# Fitting a nanobody to a DUF512 domain

A surface that mixes charges, hydrocarbon side chains and glycine-containing loops poses an awkward chemical problem: a binder must cover its nonpolar parts without leaving nearby polar groups stripped of water and unpaired. The site here was such a surface, on a DUF512 domain-containing protein from Chloroflexota, and the binder was a nanobody (VHH). All structures and binding outcomes below were computed, and none was measured.

Target sequence: MPQPRRVTLVTSVMARPVIEQFAEDIRRTERLEVQVLPIVNKFFGEEVTVAGLLCGQDVLAALEESGNLGDLVLLPRVMLDNEGVRFLDDVTVEEFKARLPVRVEFVRNAQETIDAIRSLAAPTREATAPKVTVRIQAR

Starting nanobody: QVQLVESGGGLVQAEGSLRLSCLVSGDVSRVFSMGWYRQAPGKQREFVARIWYTDIIEYADSVRGRFTISKDNSKKTLYLQMGSLQPEDTAVYYCRLAGRGEYWGQGTQVTVSS

Predicted structure:
């Protein structure tokens, strides 16, 4: 049997209890491993616990320390600026994704979270693999 | 399968130096971080140093300036050069890889006598 897929849900310390309950629901309904990873904000001090004030460097350090990110890392979209380009400490989304060899998505709500998780279950056809003359006509 | 074998530990006098090695075998294509951790008796395991696959290096504050992490890709070996050793550096030192899995070596003992 293939090994179960694993998703990492990044959260603030304050949101952790709500996210843990949501994770338990996902484990039951989607039949996959879910790791909830709360992040402590070291840039502004540990008393800062809301997701919108988490720095990209703190998130990267926590992800490295967890040791197994699985197949998908989901972060609250509120961590990014209004344009969705960078964290509060100016780490860009591009730089953040380049540091991690796993798929990373930023989500606004429970529905977007479920949609991202379900995209792992759907097999990706070769037409989404970017070879130049791939096969669109045959499909 | 990934396997890690540490070597280079031992007994050394205060202010002395040691170099730890970690020989890596197996498939490391998904590893994003390589590093060293240590655990002193009666304490929790703590971070010492790591290299990201992007070659960014990070040190714990307690060892910055005294320890140097490096790697040799051709020998598949991670190194920790430890200088200016003090008795509080006494611990079992573990090599660690993080990626699609977390992998630990068995550890090598470092003992610093005063």
């Amino acid at each position: 049997m293939p090994q179960p897929r694993r998703v990492t849900l990044v959260t603030s310390v304050m949101a952790r209890p709500v996210i843990e309950q949501f994770a338990e629901d996902i484990r039951r309904t989607e039949r996959l491993e879910v790791q909830v990873l709360p992040i402590v904000n070291k840039f502004f001090g540990e008393e800062v616990t809301v997701a919108g004030l988490l720095c990209g460097q703190d998130v990267l350090a926590a992800l490295e320390e967890s040791g197994n990110l699985g197949d998908l890392v989901l972060l609250p979209r509120v961590m990014l600026d209004n344009e969705g380009v960078r964290f509060l400490d100016d780490v860009t989304v591009e730089e953040f994704k380049a540091r991690l060899p796993v798929r990373v998505e930023f989500v606004r709500n429970a529905q977007e979270t479920i949609d991202a998780i379900r995209s792992l279950a759907a097999p990706t056809r070769e037409a989404t693999a970017p070879k130049v003359t791939v096969r669109i006509q045959a499909r | 399968q990934v396997q890690l074998v540490e070597s280079g530990g031992g007994l050394v006098q205060a202010e002395g130096s040691l170099r730890l090695s970690c020989l890596v075998s197996g498939d490391v294509s998904r590893v994003f971080s390589m590093g060293w951790y240590r655990q002193a008796p009666g304490k929790q395991r703590e971070f010492v140093a790591r290299i990201w696959y992007t070659d960014i290096i990070e040190y714990a504050d307690s060892v910055r300036g005294r320890f140097t992490i490096s790697k040799d890709n051709s020998k598949k070996t991670l190194y920790l050069q430890m200088g200016s050793l003090q008795p509080e550096d006494t611990a079992v030192y573990y090599c660690r890889l993080a990626g699609r899995g977390e992998y630990w070596g068995q550890g090598t003992q470092v003992t610093v006598s005063s």

Numbering ran sequentially along each chain, without an antibody scheme. Each mutant was built on the best design so far, called the baseline. The starting nanobody had no reliably modelled binding position.

## CDR3 and CDR2 along the target's loops

Glu102→Gln, in CDR3, was expected to weaken the complex. The mutation removed a negative charge while keeping nearly the same shape. Neither version could be placed on the target with confidence, so there were no contacts to explain the difference. Glu102 stayed.

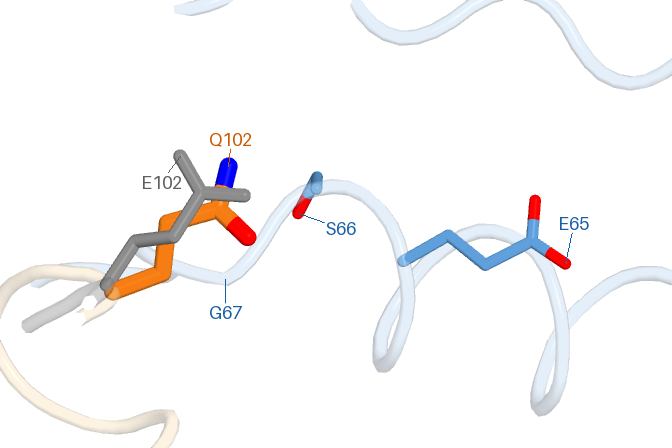
Glu102→Gln near target Glu65, Ser66 and Gly67, with the old side chain gray, the new one orange and target residues blue. Only one of the repeated predictions is pictured each time, with dashes for its possible hydrogen bonds; some don't hold up in repeat predictions, and the text doesn't count them.

In the Tyr53→Phe mutant, predicted recognition of the target was better. A credible complex now emerged, with this CDR2 ring resting against target Arg99, Leu100 and Pro101. Only a hydroxyl had been removed, which suggested that it had been poorly accommodated beside this largely hydrocarbon surface. Phe53 entered the baseline.

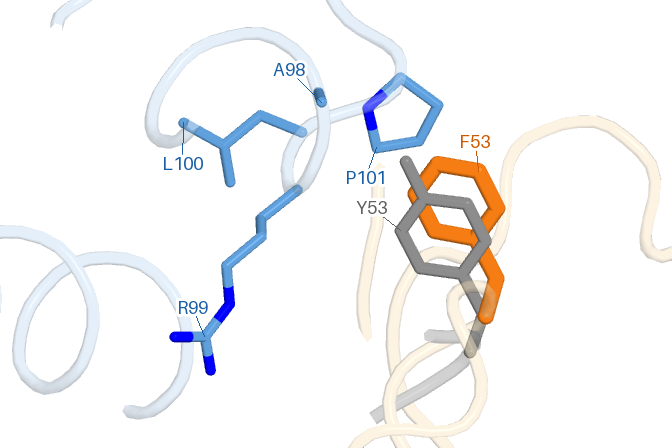
Tyr53→Phe with target Ala98, Arg99, Leu100 and Pro101.

With Gly101→Asn in CDR3, the target was modelled as engaged far better than by the baseline. Glycine had only grazed target Gly67 and Asn68, whereas asparagine hydrogen-bonded to target Gln3 and Arg6. The backbone of binder Arg100 also gained a hydrogen bond to Arg6, although the two positive side chains came close. The new bonds, and perhaps a less flexible loop, plausibly outweighed that repulsion. Asn101 was kept.

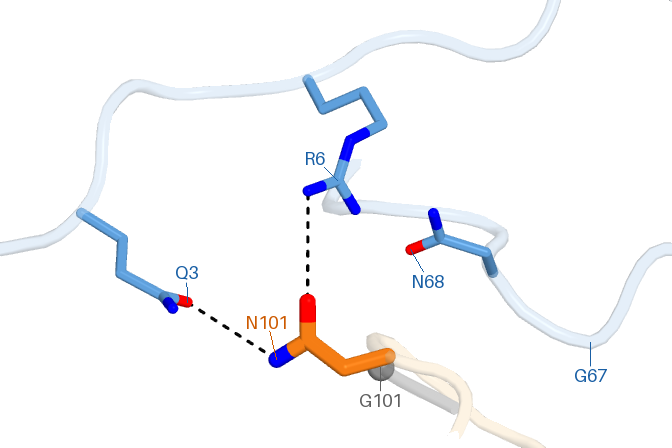
Gly101→Asn with target Gln3, Arg6, Gly67 and Asn68.

## CDR1 and CDR2 around target Glu64

Phe32→Lys was expected to weaken the complex severely. The CDR1 phenylalanine had nestled against target Glu64, Leu69, Leu100 and Pro101, and the lysine mutant had no dependable placement. A nearby glutamate apparently could not compensate for putting a charge among leucines and a proline. Phe32 was retained.

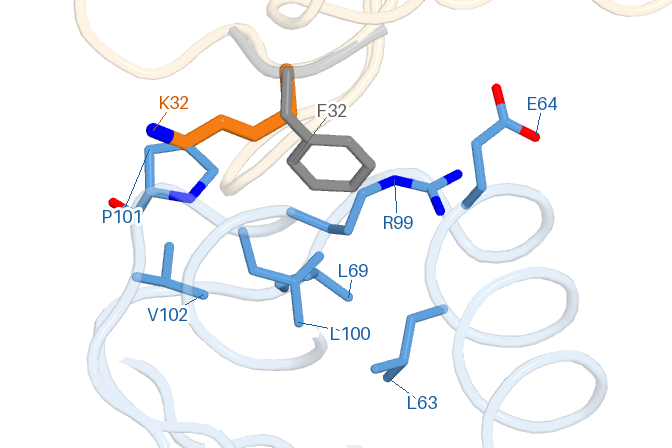
Phe32→Lys laid onto the earlier design's pose, with target Leu63, Glu64, Leu69, Leu100 and Pro101.

In the Trp52→Tyr mutant, computed recognition improved. The CDR2 tryptophan had touched target Leu60, Glu64 and Arg99; tyrosine kept only Glu64, and binder Ile56 lost its contact with Arg99. In CDR1, however, Phe32 now reached target Leu63 and Arg30 reached target Val102. The smaller ring may have let CDR1 settle more snugly, a gain invisible from position 52 alone. Tyr52 was carried forward.

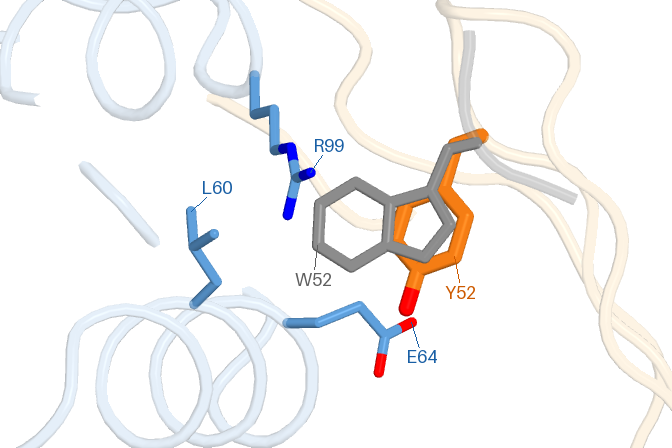
Trp52→Tyr with target Leu60, Glu64 and Arg99.

With Phe32→Asp in place, predicted engagement was far worse than the baseline's. The ring's packing against target Leu63, Glu64, Leu69, Leu100 and Pro101 gave way to an uncertain binding position. Charges of both signs had now fared badly here, pointing to lost nonpolar packing and the cost of burying a charge as the shared cause. Phe32 again stayed.

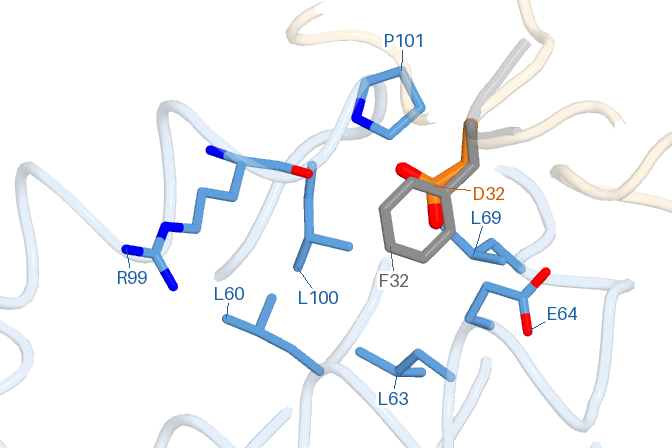
Phe32→Asp laid onto the earlier design's pose, with target Leu63, Glu64, Leu69, Leu100 and Pro101.

## CDR3 beside the Gly67 loop

Gly99→Arg was expected to weaken the complex greatly. The binder's glycine had formed backbone-to-backbone hydrogen bonds with target Gly67 and Leu69, and the mutant could not be positioned reliably. Such close pairing probably left no room for a long side chain, or required a backbone shape that glycine adopts most easily. Gly99 remained.

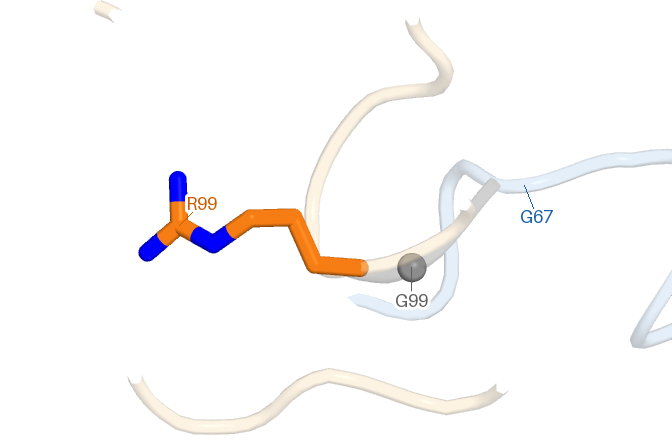
Gly99→Arg with target Gly67.

In the Asn101→Gln mutant, predicted recognition was essentially intact. Asparagine's hydrogen bond to target Arg6 disappeared, and the longer amide merely brushed target Gln3, Arg6, Gly67 and Asn68. Meanwhile the backbone of binder Glu102 gained a hydrogen bond to Asn68. That may have compensated, or the earlier benefit may have come partly from replacing flexible glycine. The baseline kept Asn101.

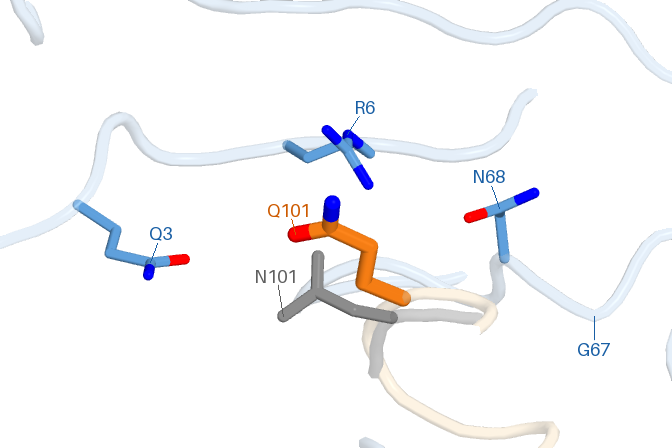
Asn101→Gln with target Gln3, Arg6, Gly67 and Asn68.

## The CDR2 side of the interface

With Phe53→Leu, the modelled target was engaged about as well as by the baseline. Of the ring's partners, target Arg99, Leu100 and Pro101, leucine kept only Pro101. Binder Phe32 and Thr54 picked up packing on Arg99, while binder Arg30 lost target Val102. Neighbours thus seemed able to cover for a smaller side chain. With no clear gain, Phe53 stayed.

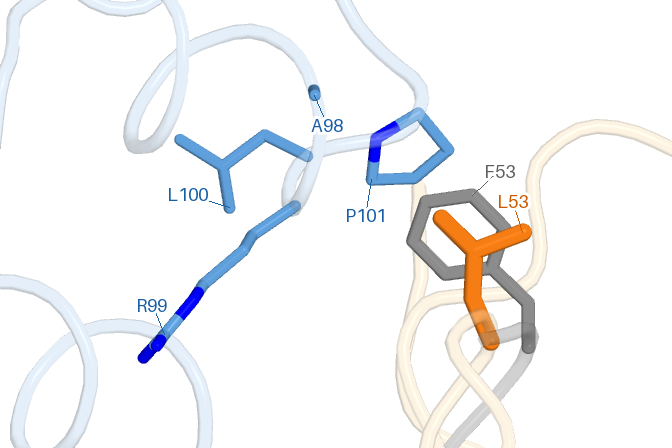
Phe53→Leu with target Ala98, Arg99, Leu100 and Pro101.

Arg50→Lys was expected to leave the complex about unchanged. Both side chains packed against target Glu64 and formed a salt bridge with it. A positive charge on a long, flexible arm appeared sufficient at this CDR2 position. Arg50 was left in place.

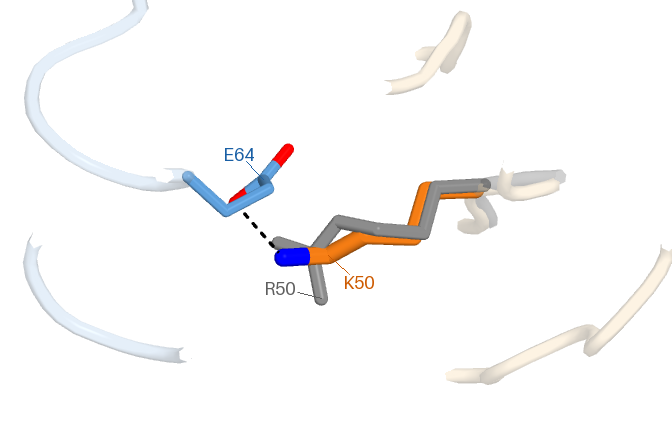
Arg50→Lys with target Glu64.

In the Phe53→Lys mutant, computed recognition held roughly steady. Lysine gave up the ring's contact with target Pro101 but still lay against Arg99 and Leu100, and it hydrogen-bonded to the backbone of target Ala98 and Leu100. The neighbouring contacts shifted as they had with leucine. Lysine's carbon chain probably supplied the packing while its amine found backbone partners, which tyrosine's rigidly held hydroxyl may have been unable to do. Phe53 was retained.

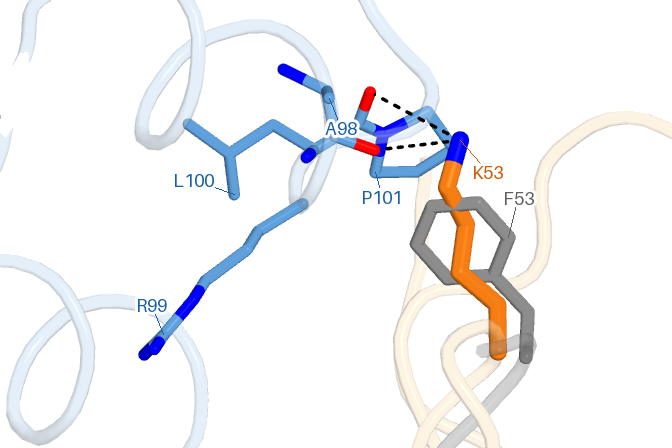
Phe53→Lys with target Ala98, Arg99, Leu100 and Pro101.

## CDR3 from target Asp71 to Glu64

With Arg100→Glu in the binder, predicted engagement fell far below the baseline's. Arginine had made a salt bridge with target Asp71, hydrogen bonds to Gln3 and the Pro4 backbone, and a bond from its own backbone to Arg6. Glutamate lost these and set a negative charge beside Asp71, though packing on Gly70 and backbone pairing with Leu69 and Gly70 survived. Escaping the repulsion from target Arg6 was evidently poor compensation. Arg100 stayed.

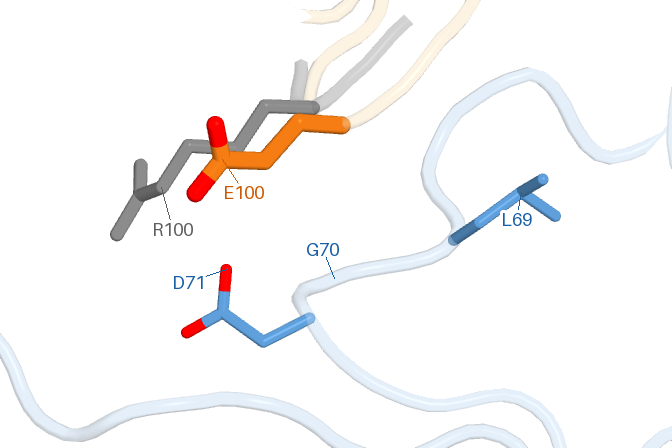
Arg100→Glu, with the old binder laid onto the new pose, beside target Leu69, Gly70 and Asp71.

Arg96→Lys was expected to weaken the complex sharply. Arginine had combined a salt bridge to target Glu64 with hydrogen bonds to the backbone of Glu64 and Glu65, and the lysine mutant had no trustworthy placement. Unlike at position 50, charge alone seemed insufficient: arginine's broad guanidinium group can serve several acceptors over a span that lysine's amine cannot match. Arg96 was kept.

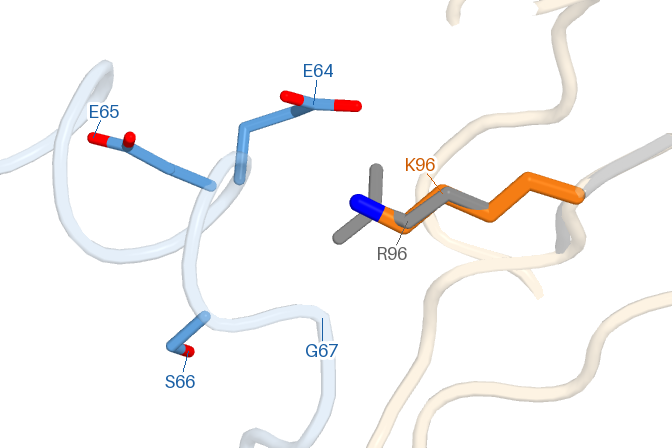
Arg96→Lys laid onto the earlier design's pose, with target Glu64, Glu65, Ser66 and Gly67.

In the Ala98→Pro mutant, predicted recognition was far poorer. The binder's alanine had packed against target Gly67, and with proline the binding position became uncertain. Proline restricts the backbone and lacks an amide hydrogen, so it may have distorted the stretch leading into the hydrogen bonds of binder Gly99. Ala98 remained.

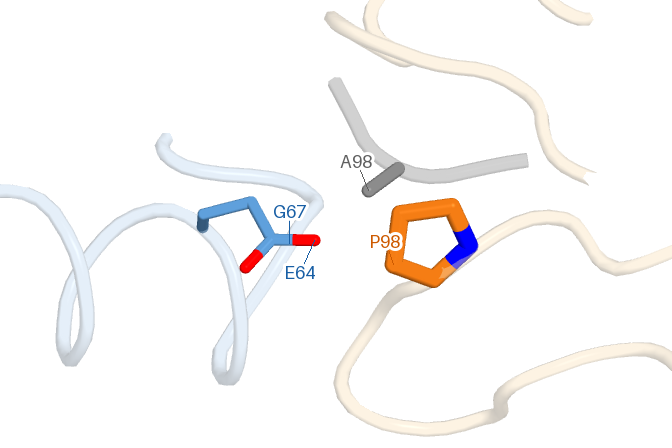
Ala98→Pro with target Glu64 and Gly67.

With Glu102→Tyr, modelled engagement was far worse than the baseline's. The glutamate had packed on target Gly67 and paired with it backbone to backbone; the mutant could not be confidently placed. Tyrosine could in principle make the same backbone bond, so the contacts did not explain the loss, though its bulk may have disturbed CDR3. Glu102 stayed.

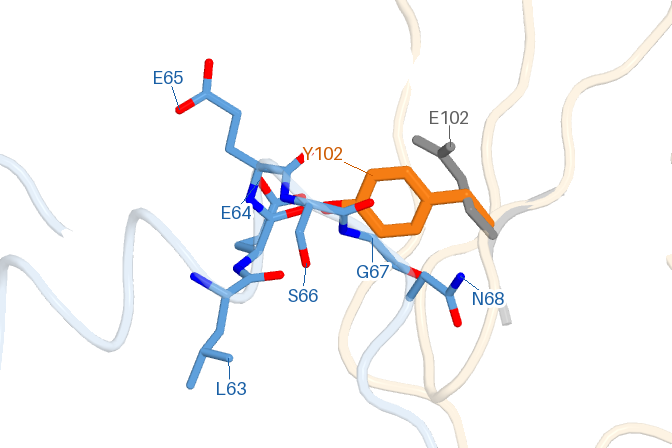
Glu102→Tyr laid onto the earlier design's pose, with target Glu65, Ser66, Gly67 and Asn68.

## CDR1 at target Pro101 and Val102

Arg30→Tyr was expected to strengthen the complex. Arginine had formed a salt bridge with target Asp71 and packed on Pro101 and Val102. Tyrosine kept that packing and exchanged the salt bridge for a hydrogen bond to the backbone of target Gly70. A rigid ring probably suited the proline and valine better, and Asp71 still had binder Arg100 as a partner. Tyr30 joined the baseline.

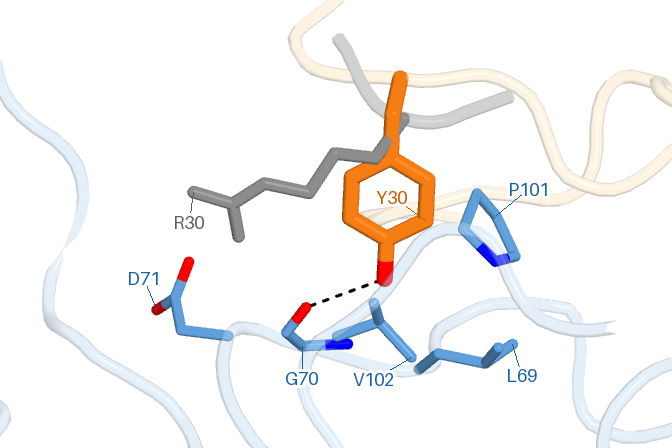
Arg30→Tyr with target Leu69, Gly70, Asp71, Pro101 and Val102.

## The complex as a whole

The best design carried Arg30→Tyr/Trp52→Tyr/Tyr53→Phe/Gly101→Asn. It was predicted to bind far better than the starting nanobody, with a confidently modelled interface.

Final nanobody: QVQLVESGGGLVQAEGSLRLSCLVSGDVSYVFSMGWYRQAPGKQREFVARIYFTDIIEYADSVRGRFTISKDNSKKTLYLQMGSLQPEDTAVYYCRLAGRNEYWGQGTQVTVSS

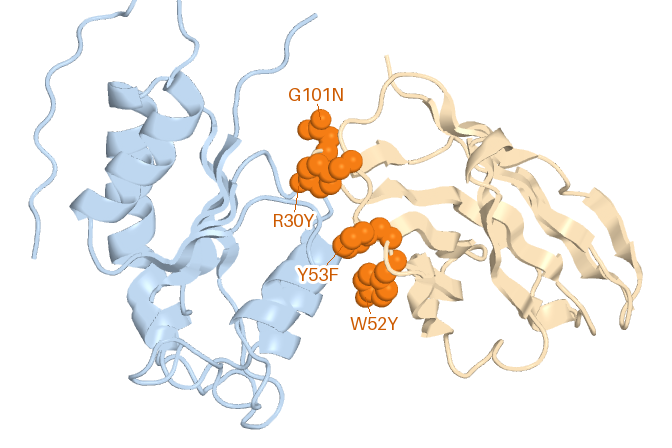
The whole final complex, with the target pale blue, the binder pale orange and the side chains that differ from the start as orange spheres.

## What this target wants from a binder

The predictions favored nonpolar cover for target Leu63, Leu69, Leu100 and Pro101, supplied by binder Phe32, with no charge at that position. Beside it, they favored tyrosine at binder position 30 and tyrosine over tryptophan at 52. Position 53 accepted phenylalanine, leucine or lysine, while tyrosine had fared worse in the starting design.

The target's acidic residues called for positive partners. Glu64 drew on binder Arg96, where lysine was no substitute, on position 50, where either served, and on a hydrogen bond from Ser33, which was never varied. Asp71 paired with binder Arg100, where charge reversal was heavily disfavored.

Finally, the models favored a CDR3 backbone lying close along target Gly67 to Gly70, with small Ala98 and Gly99, an amide side chain at 101, and glutamate at 102. The substitutions to avoid in that stretch were proline at 98, arginine at 99 and tyrosine at 102, with weaker evidence against glutamine at 102.